A phenylalanine lies on a beta strand of this target, a nuclear transport factor 2 family protein from Flavobacterium, in a site that mixes aromatic rings with charged side chains. We start with a 91-residue helical minibinder against that site, and each round tries one or two substitutions on the best design so far. Every structure and binding outcome here is a computational prediction, with nothing measured in the lab.

Target sequence: MKSSDTKESSIRAVLTNYFNGIYNGDVPLLQSVFYSQAIIGFDLSGETHFKTLNQYLEGVKNRKSPKELGEEFKMKIISLEIINNTAMAKVQVPIFEYDYYDFLSLIVVDGKWVISNKLASKVN

Starting binder sequence: GKSREEQYLATLRAFSQMELSPRTKDQLLYLFKYYKAKRAGEEAELTPEQRKLAAEGLVFVRDLAEQYMDDPSDDEIEDVAIGMYALAYSP

Here is the predicted structure of the unmutated complex.
């Protein structure tokens, strides 16, 4: 049986893969951390933009990654709250010369932690 | 009629629905680097190829902005370009 420490370790691994997926532009890795029907929202200047996972991944595929642009890896977990087989994470994703924050919802699907909701906003 | 902010947001909304090629994303990137340097009172360090991409990016941005904005100013075009960059290079 998984303990709360094991759940936290599993979730932190998913979040690390999420960060590395973004930093490296690694589409297969990013696809692996999301629920296939994840809701992906982005707030830009008070206008909300939603994408399907496929649209998000296509966007990642068709751009230079933060690594390709020579950016320093500065992504980190700010907070994590776990209730049974659900979790909420607040993470900081400073990329593309902006300071982004994400609220990520995670849930267990077929024994695996996946991101079910991503809401990002630019704070600078 | 629509406010300037509503026209700006309509332009970004239309852009967000477009599928973008890697070349278009490069165009927006180097146009953004041009504007970022300009705002800092600096000259952008762009190669001739990157300057060409930025110039093509400006044509793309202006053409789209003119569809949704009434006679957009150079400052408004700059704001649209920066917004499009943020959408194309979103987290």
């Amino acid at each position: 049986m998984k303990s709360s420490d094991t759940k936290e370790s599993s979730i932190r691994a998913v979040l690390t893969n999420y960060f590395n997926g973004i930093y490296n532009g690694d589409v297969p890795l990013l696809q692996s951390v999301f629920y296939s029907q994840a809701i992906i929202g982005f707030d830009l200047s008070g206008e909300t933009h939603f994408k399907t996972l496929n649209q998000y991944l296509e966007g990642v595929k068709n751009r230079k990654s933060p690594k390709e642009l020579g950016e320093e890896f500065k992504m980190k977990i700010i907070s994590l709250e776990i209730i049974n087989n659900t979790a909420m994470a607040k993470v900081q994703v400073p990329i593309f010369e902006y300071d982004y924050y994400d609220f990520l919802s995670l849930i267990v699907v077929d024994g695996k932690w996946v991101i079910s909701n991503k809401l990002a906003s630019k704070v600078n | 009629g629509k406010s300037r902010e509503e026209q700006y947001l309509a332009t970004l909304r239309a852009f967000s629905q477009m599928e973008l090629s890697p070349r278009t994303k490069d165009q927006l990137l180097y146009l953004f680097k041009y504007y970022k340097a300009k705002r800092a009172g600096e000259e952008a360090e762009l190669t001739p190829e990157q300057r060409k991409l930025a110039a093509e990016g400006l044509v793309f941005v202006r053409d789209l902005a003119e569809q949704y904005m009434d006679d957009p100013s150079d400052d408004e075009i700059e704001d649209v370009a920066i917004g499009m960059y943020a959408l194309a290079y979103s987290p």

Round 1. In the binder's fourth helix, L87 rests against the target's F42, L44 and H49. What happens with L to S at position 87?

Result: Predicted binding is weaker. Serine only grazes the target's L44 and K51, and the binder's A86 loses its contact with L44. A small polar side chain probably cannot cover this largely hydrophobic patch as leucine does.

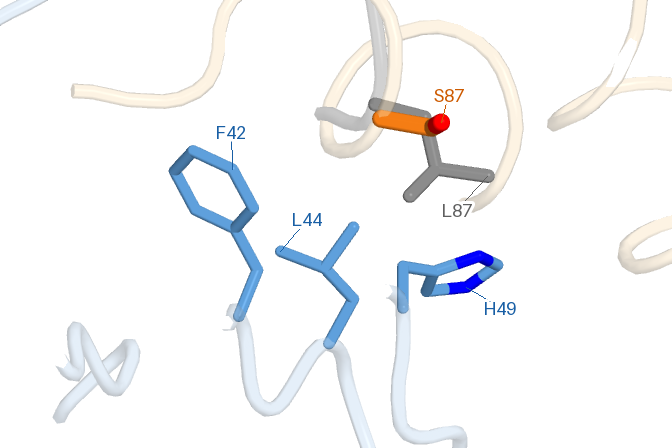
L to S at position 87, with the old side chain in gray, the new one in orange, and target residues F42, L44 and H49 in blue. Dashes in these pictures mark polar contacts in a single prediction; the text follows the consensus of the predictions, so the two can differ.

Round 2. The binder's L12, in the first helix, brushes the target's L44 and H49, while its loop residue L20 brushes the target's N62. What about L to E at position 12 with L to Y at position 20?

Result: The pair is expected to hurt. The tyrosine finds no steady partner, the glutamate sits near the target's E47, and the binder's R13 loses its salt bridge to E47. Repulsion between the acids is a plausible cause, though either substitution could contribute.

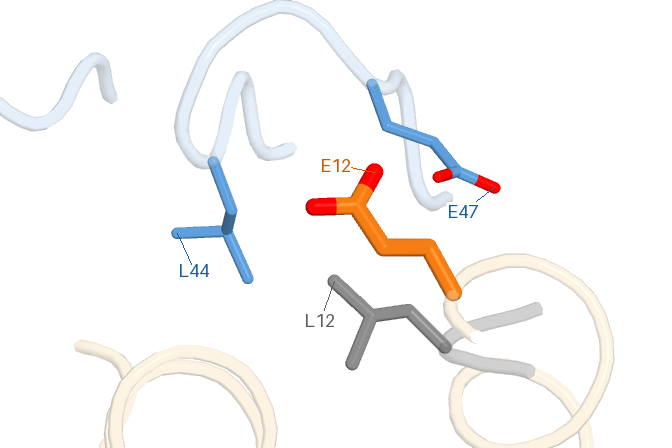
L to E at position 12, with target residues L44 and E47.

Round 3. The binder's R13, in the first helix, forms a salt bridge with the target's E47. How does R to K at position 13 fare?

Result: Predicted binding is about the same, and arginine stays. Lysine keeps the charge but makes no lasting target contact, which suggests that this salt bridge adds little.

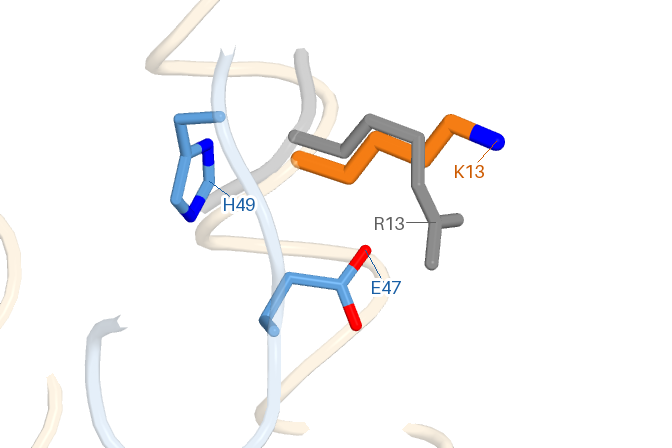
R to K at position 13, with target residues E47 and H49.

Round 4. L29, in the binder's second helix, touches the target's L69, and Y89, in its fourth, lies against the target's R63 and F96. What follows from L to H at position 29 and Y to L at position 89?

Result: This design is predicted to bind far more weakly. It has no reliable placement on the target, so new contacts cannot be read. Losing a hydrophobic contact at 29, a broad ring at 89, or both could be responsible.

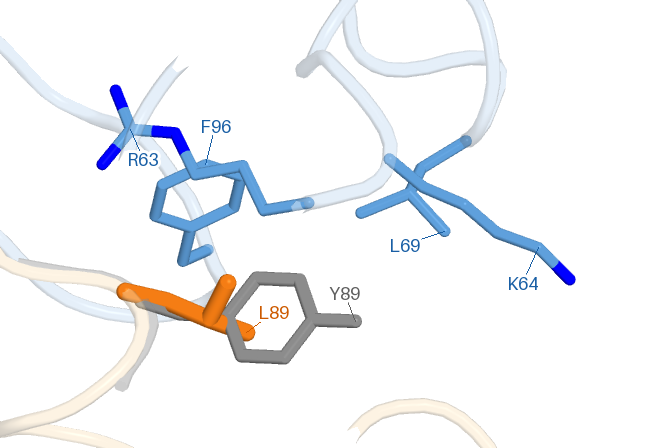
Y to L at position 89, with target residues R63, K64, L69 and F96.

Round 5. In the binder's second helix, F32 leans on the target's E97 and Y98, and K33 forms a salt bridge with E97. What do F to L at position 32 and K to L at position 33 do?

Result: They are expected to reduce affinity. L32 hardly reaches the old partners and L33 has none, although the binder's Y85 gains contact with the target's F96. The lost ring surface and charge pairing probably outweigh that gain.

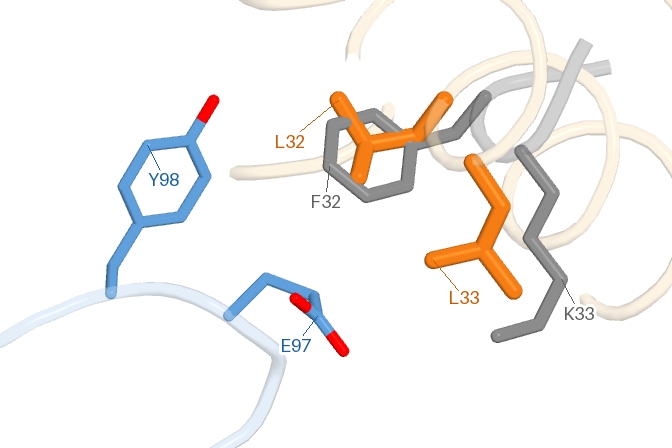
F to L at position 32 and K to L at position 33, with target residues E97 and Y98.

Round 6. A86, in the binder's fourth helix, touches the target's L44. What comes of A to V at position 86?

Result: The substitution is predicted to strengthen binding, and it is carried forward. Valine keeps L44 and also reaches the target's F42, Y98, Y100 and K122, while the backbone of the binder's L20 gains a hydrogen bond to the target's N62. The branched side chain appears to fill hydrophobic space that alanine leaves empty.

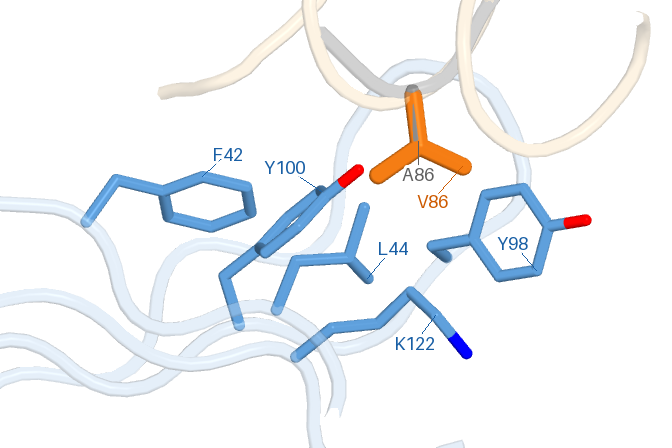
A to V at position 86, with target residues F42, L44, Y98, Y100 and K122.

Round 7. The binder's loop residue E19 sits near a like charge, the target's E58, and its Y89 lies against the target's R63 and F96. How about E to Q at position 19 with Y to L at position 89?

Result: Predicted binding is much weaker, with no dependable bound arrangement. Removing a like charge should be mild, so suspicion falls on the loss of Y89, shared with round 4.

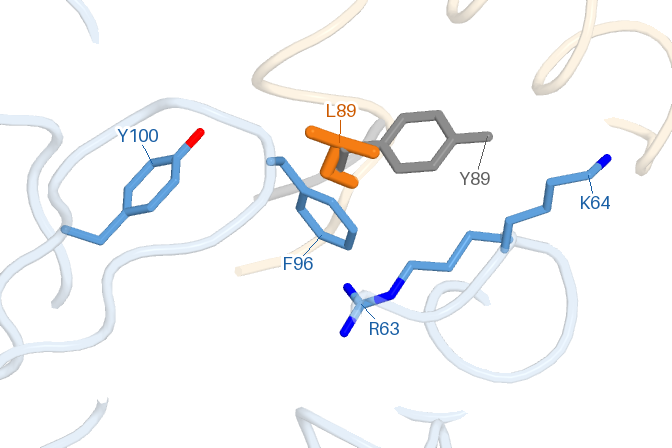
Y to L at position 89, with target residues R63, K64, F96 and Y100.

Round 8. Y30, in the binder's second helix, grazes the target's K64. The binder's terminal P91 nestles against the target's F42 and Y100, its backbone hydrogen bonding to Y56 and K118. What happens with Y to D at position 30 and P to E at position 91?

Result: Together they are predicted to weaken binding. D30 has no stable contact. E91 keeps the backbone bonds, hydrogen bonds to the target's Y18, forms a salt bridge with K118 and touches V93, I95, Y100 and A120, but it also approaches the target's acidic D102. Elsewhere, the binder's L20, K33 and V86 lose their links to the target's N62, E97 and F42, respectively. Burying a charge near another acid may cost more than the new contacts repay, though position 30 could also matter.

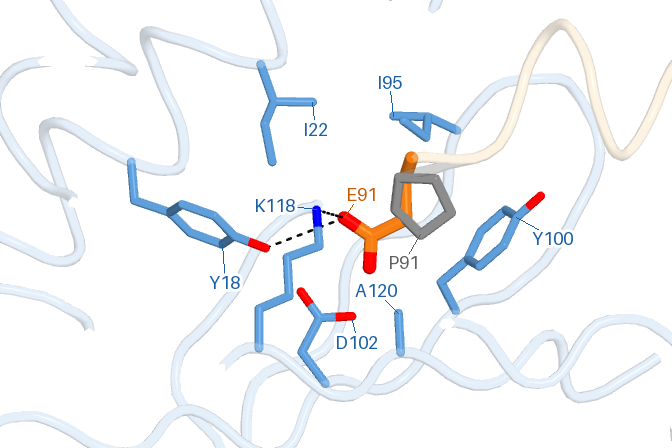
P to E at position 91, with target residues including Y18, I95, Y100, D102 and K118.

Round 9. In the binder's fourth helix, L87 covers the target's F42, L44 and H49, and Y89 meets the target's R63 and F96. What is the effect of L to R at position 87 with Y to L at position 89?

Result: The pair is expected to hurt badly, and the binder's position becomes uncertain. Arginine probably suits the hydrophobic patch poorly. Every design with leucine at 89 has now suffered heavily, which implicates that substitution, although it is never tried alone.

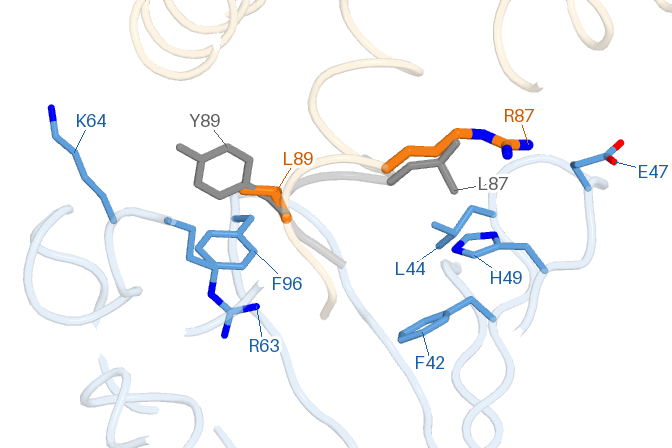
L to R at position 87 and Y to L at position 89, with target residues including F42, L44, H49, R63 and F96.

Round 10. L9, in the binder's first helix, now only skims the target's E47, while V86 sits among the target's F42, L44, Y98, Y100 and K122. What about L to N at position 9 and V to I at position 86?

Result: This design is predicted to bind more tightly and becomes the best design so far. N9 lies against E47 and hydrogen bonds to it, and I86 keeps valine's partners except Y100. An amide may suit the acid better, and isoleucine may fill the hollow more snugly, but their contributions cannot be separated.

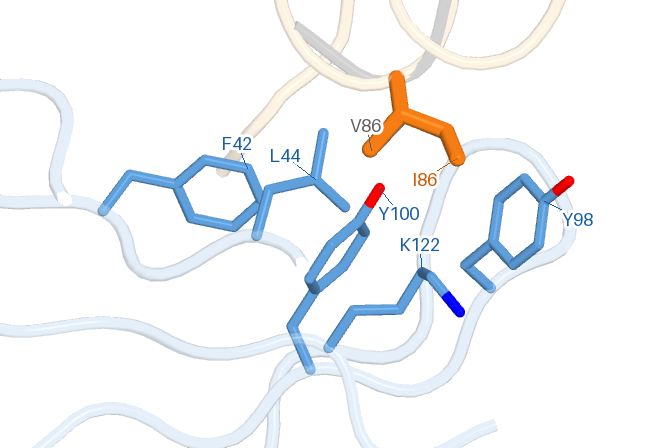
V to I at position 86, with target residues F42, L44, Y98, Y100 and K122.

Round 11. Y85, in the binder's fourth helix, touches the target's Y98 and hydrogen bonds to the backbone of F96. In the binder's tail, S90 touches the target's F42 and uses its own backbone to bond to R63. How do Y to F at position 85 and S to E at position 90 fare?

Result: Predicted binding is essentially unchanged, and neither is kept. F85 gives up the hydrogen bond but rests on F96 and Y98. E90 retains serine's contacts and adds the target's Y56 and a salt bridge to K51. Meanwhile, the binder's S16 loses the target's H49, and its A88 loses a backbone bond to R63, so gains and losses may cancel.

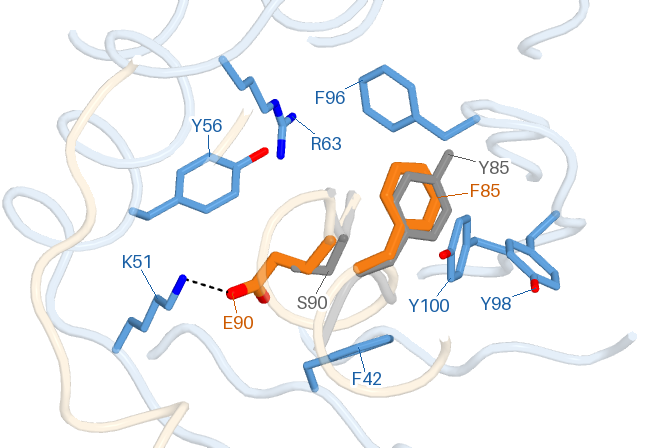
S to E at position 90 and Y to F at position 85, with target residues including F42, K51, Y56, F96 and Y98.

Round 12. P22, in the binder's second helix, touches the target's N62, and the binder's S90 meets the target's F42 and R63. What follows from P to Q at position 22 and S to T at position 90?

Result: Affinity is expected to fall. Q22 shifts to the target's R63 and hydrogen bonds to its backbone, while T90 keeps serine's contacts. The binder's S16 and L20 lose their bonds to the target's H49 and N62. Proline's rigidity may help seat this region, or threonine's bulk may nudge the tail.

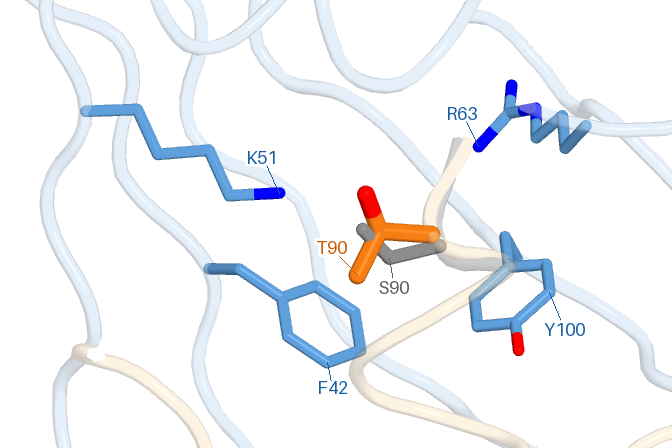
S to T at position 90, with target residues F42, K51, R63 and Y100.

Round 13. In the binder's first helix, R13 pairs with the target's E47, and S16 touches and hydrogen bonds to the target's H49. What do R to G at position 13 and S to K at position 16 do?

Result: They are predicted to weaken binding. K16 keeps the H49 contacts, but G13 has no partner, and the binder's L20 and P91 lose their links to the target's N62 and V93. Since the salt bridge seems dispensable in round 3, glycine loosening the helix or lysine crowding the interface is a likelier explanation.

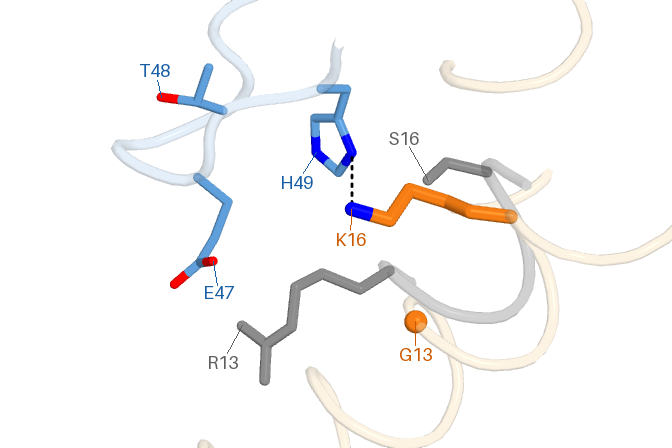
S to K at position 16 and R to G at position 13, with target residues E47, T48 and H49.

Round 14. The binder's loop residue E19 now has no steady partner, while its I86 contacts the target's F42, L44, Y98 and K122. What comes of E to T at position 19 and I to A at position 86?

Result: Predicted binding is weaker. T19 stays unengaged, A86 reaches only L44, and the binder's A88 and P91 lose their links to the target's R63 and V93. Reopening the space filled in round 6 is the probable cause.

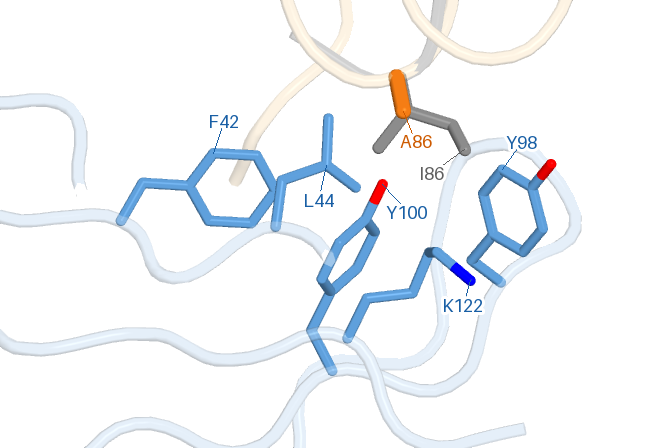
I to A at position 86, with target residues F42, L44, Y98, Y100 and K122.

Round 15. With the binder's E19 still making no lasting contact, what does E to M at position 19 do alone?

Result: It is expected to make little difference and is not kept. Methionine settles against the target's E58, but a greasy side chain beside an acid apparently earns little.

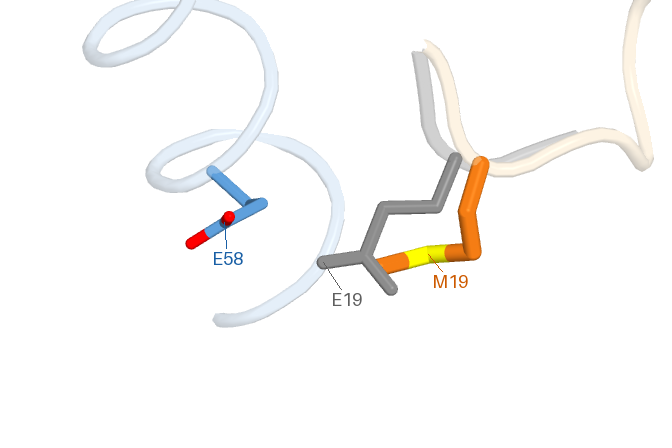
E to M at position 19, with target residue E58.

Round 16. In the binder's fourth helix, G83 grazes the target's L44, and I86 meets the target's F42, L44, Y98 and K122. How about G to E at position 83 with I to A at position 86?

Result: The design is predicted to bind much more weakly. E83 presses on L44 and hydrogen bonds to the target's S45, while A86 retains only L44. The binder's S16 and A88 lose their bonds to the target's H49 and R63. The drop exceeds that of round 14, hinting that glutamate adds a penalty, perhaps by displacing the helix.

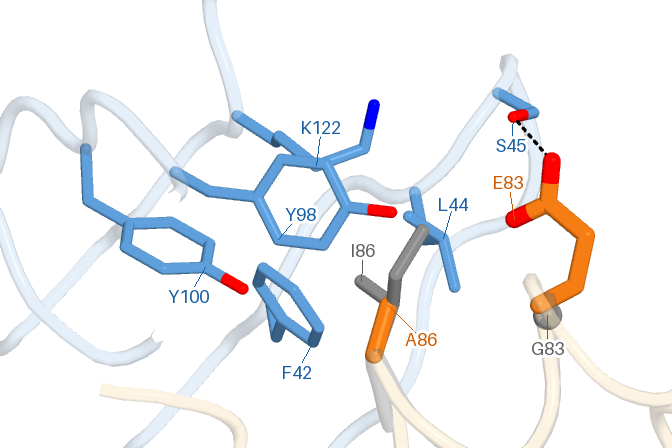
I to A at position 86 and G to E at position 83, with target residues including F42, L44, S45 and Y98.

Round 17. K25, in the binder's second helix, hydrogen bonds to the backbone of the target's G59 and lies along N62 and R63. E66, in the binder's third helix, has no steady target contact. What happens with K to Y at position 25 and E to K at position 66?

Result: The pair is expected to enhance affinity, and both are kept. Y25 loses the hydrogen bond but lies against G59, N62 and R63, while K66 remains unengaged. A ring may cover this surface better and avoids placing a positive charge beside R63, though an indirect effect from position 66 is possible.

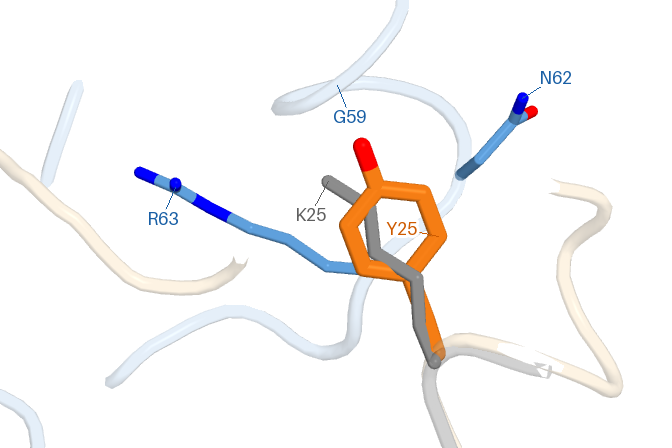
K to Y at position 25, with target residues G59, N62 and R63.

The best design overall comes from round 17. It carries L to N at position 9, K to Y at position 25, E to K at position 66 and A to I at position 86. Its interface is modelled with confidence, and it is predicted to bind far more tightly than the start.

Final binder sequence: GKSREEQYNATLRAFSQMELSPRTYDQLLYLFKYYKAKRAGEEAELTPEQRKLAAEGLVFVRDLAKQYMDDPSDDEIEDVAIGMYILAYSP

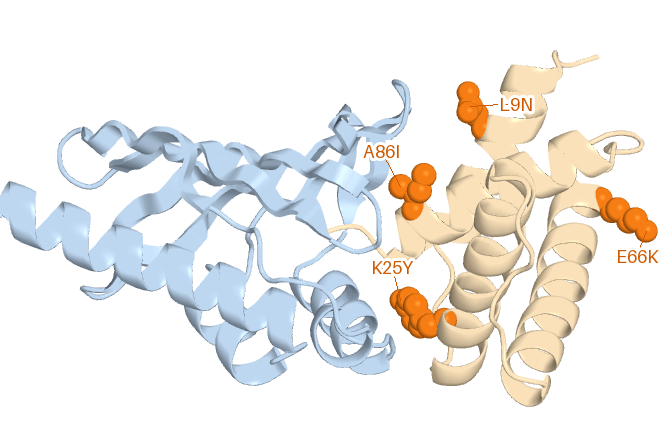
The whole final complex, with the target in pale blue, the binder in pale orange and the side chains that differ from the start as orange spheres.

So what does this target want? Above all, the predictions favor a hydrophobic fourth helix against the target's F42, L44 and nearby aromatic rings. That means valine or isoleucine at binder position 86, leucine at 87 and, very probably, tyrosine at 89, with proline at 91 ending the tail. Around that core, they favor asparagine at 9 facing the target's E47, tyrosine at 25 over the target's G59, N62 and R63, and keeping the binder's P22 and F32, although all this evidence comes from paired substitutions.

The predictions argue against shrinking position 86, putting a polar or charged residue at 87, or trading the ring at 89 for leucine. Glycine at 13 and acids at 12, 83 and 91 also appear in designs with weaker predicted binding. Added polar contacts are no guarantee of improvement here, and the clearest predicted gain comes from filling hydrophobic space beside the target's F42.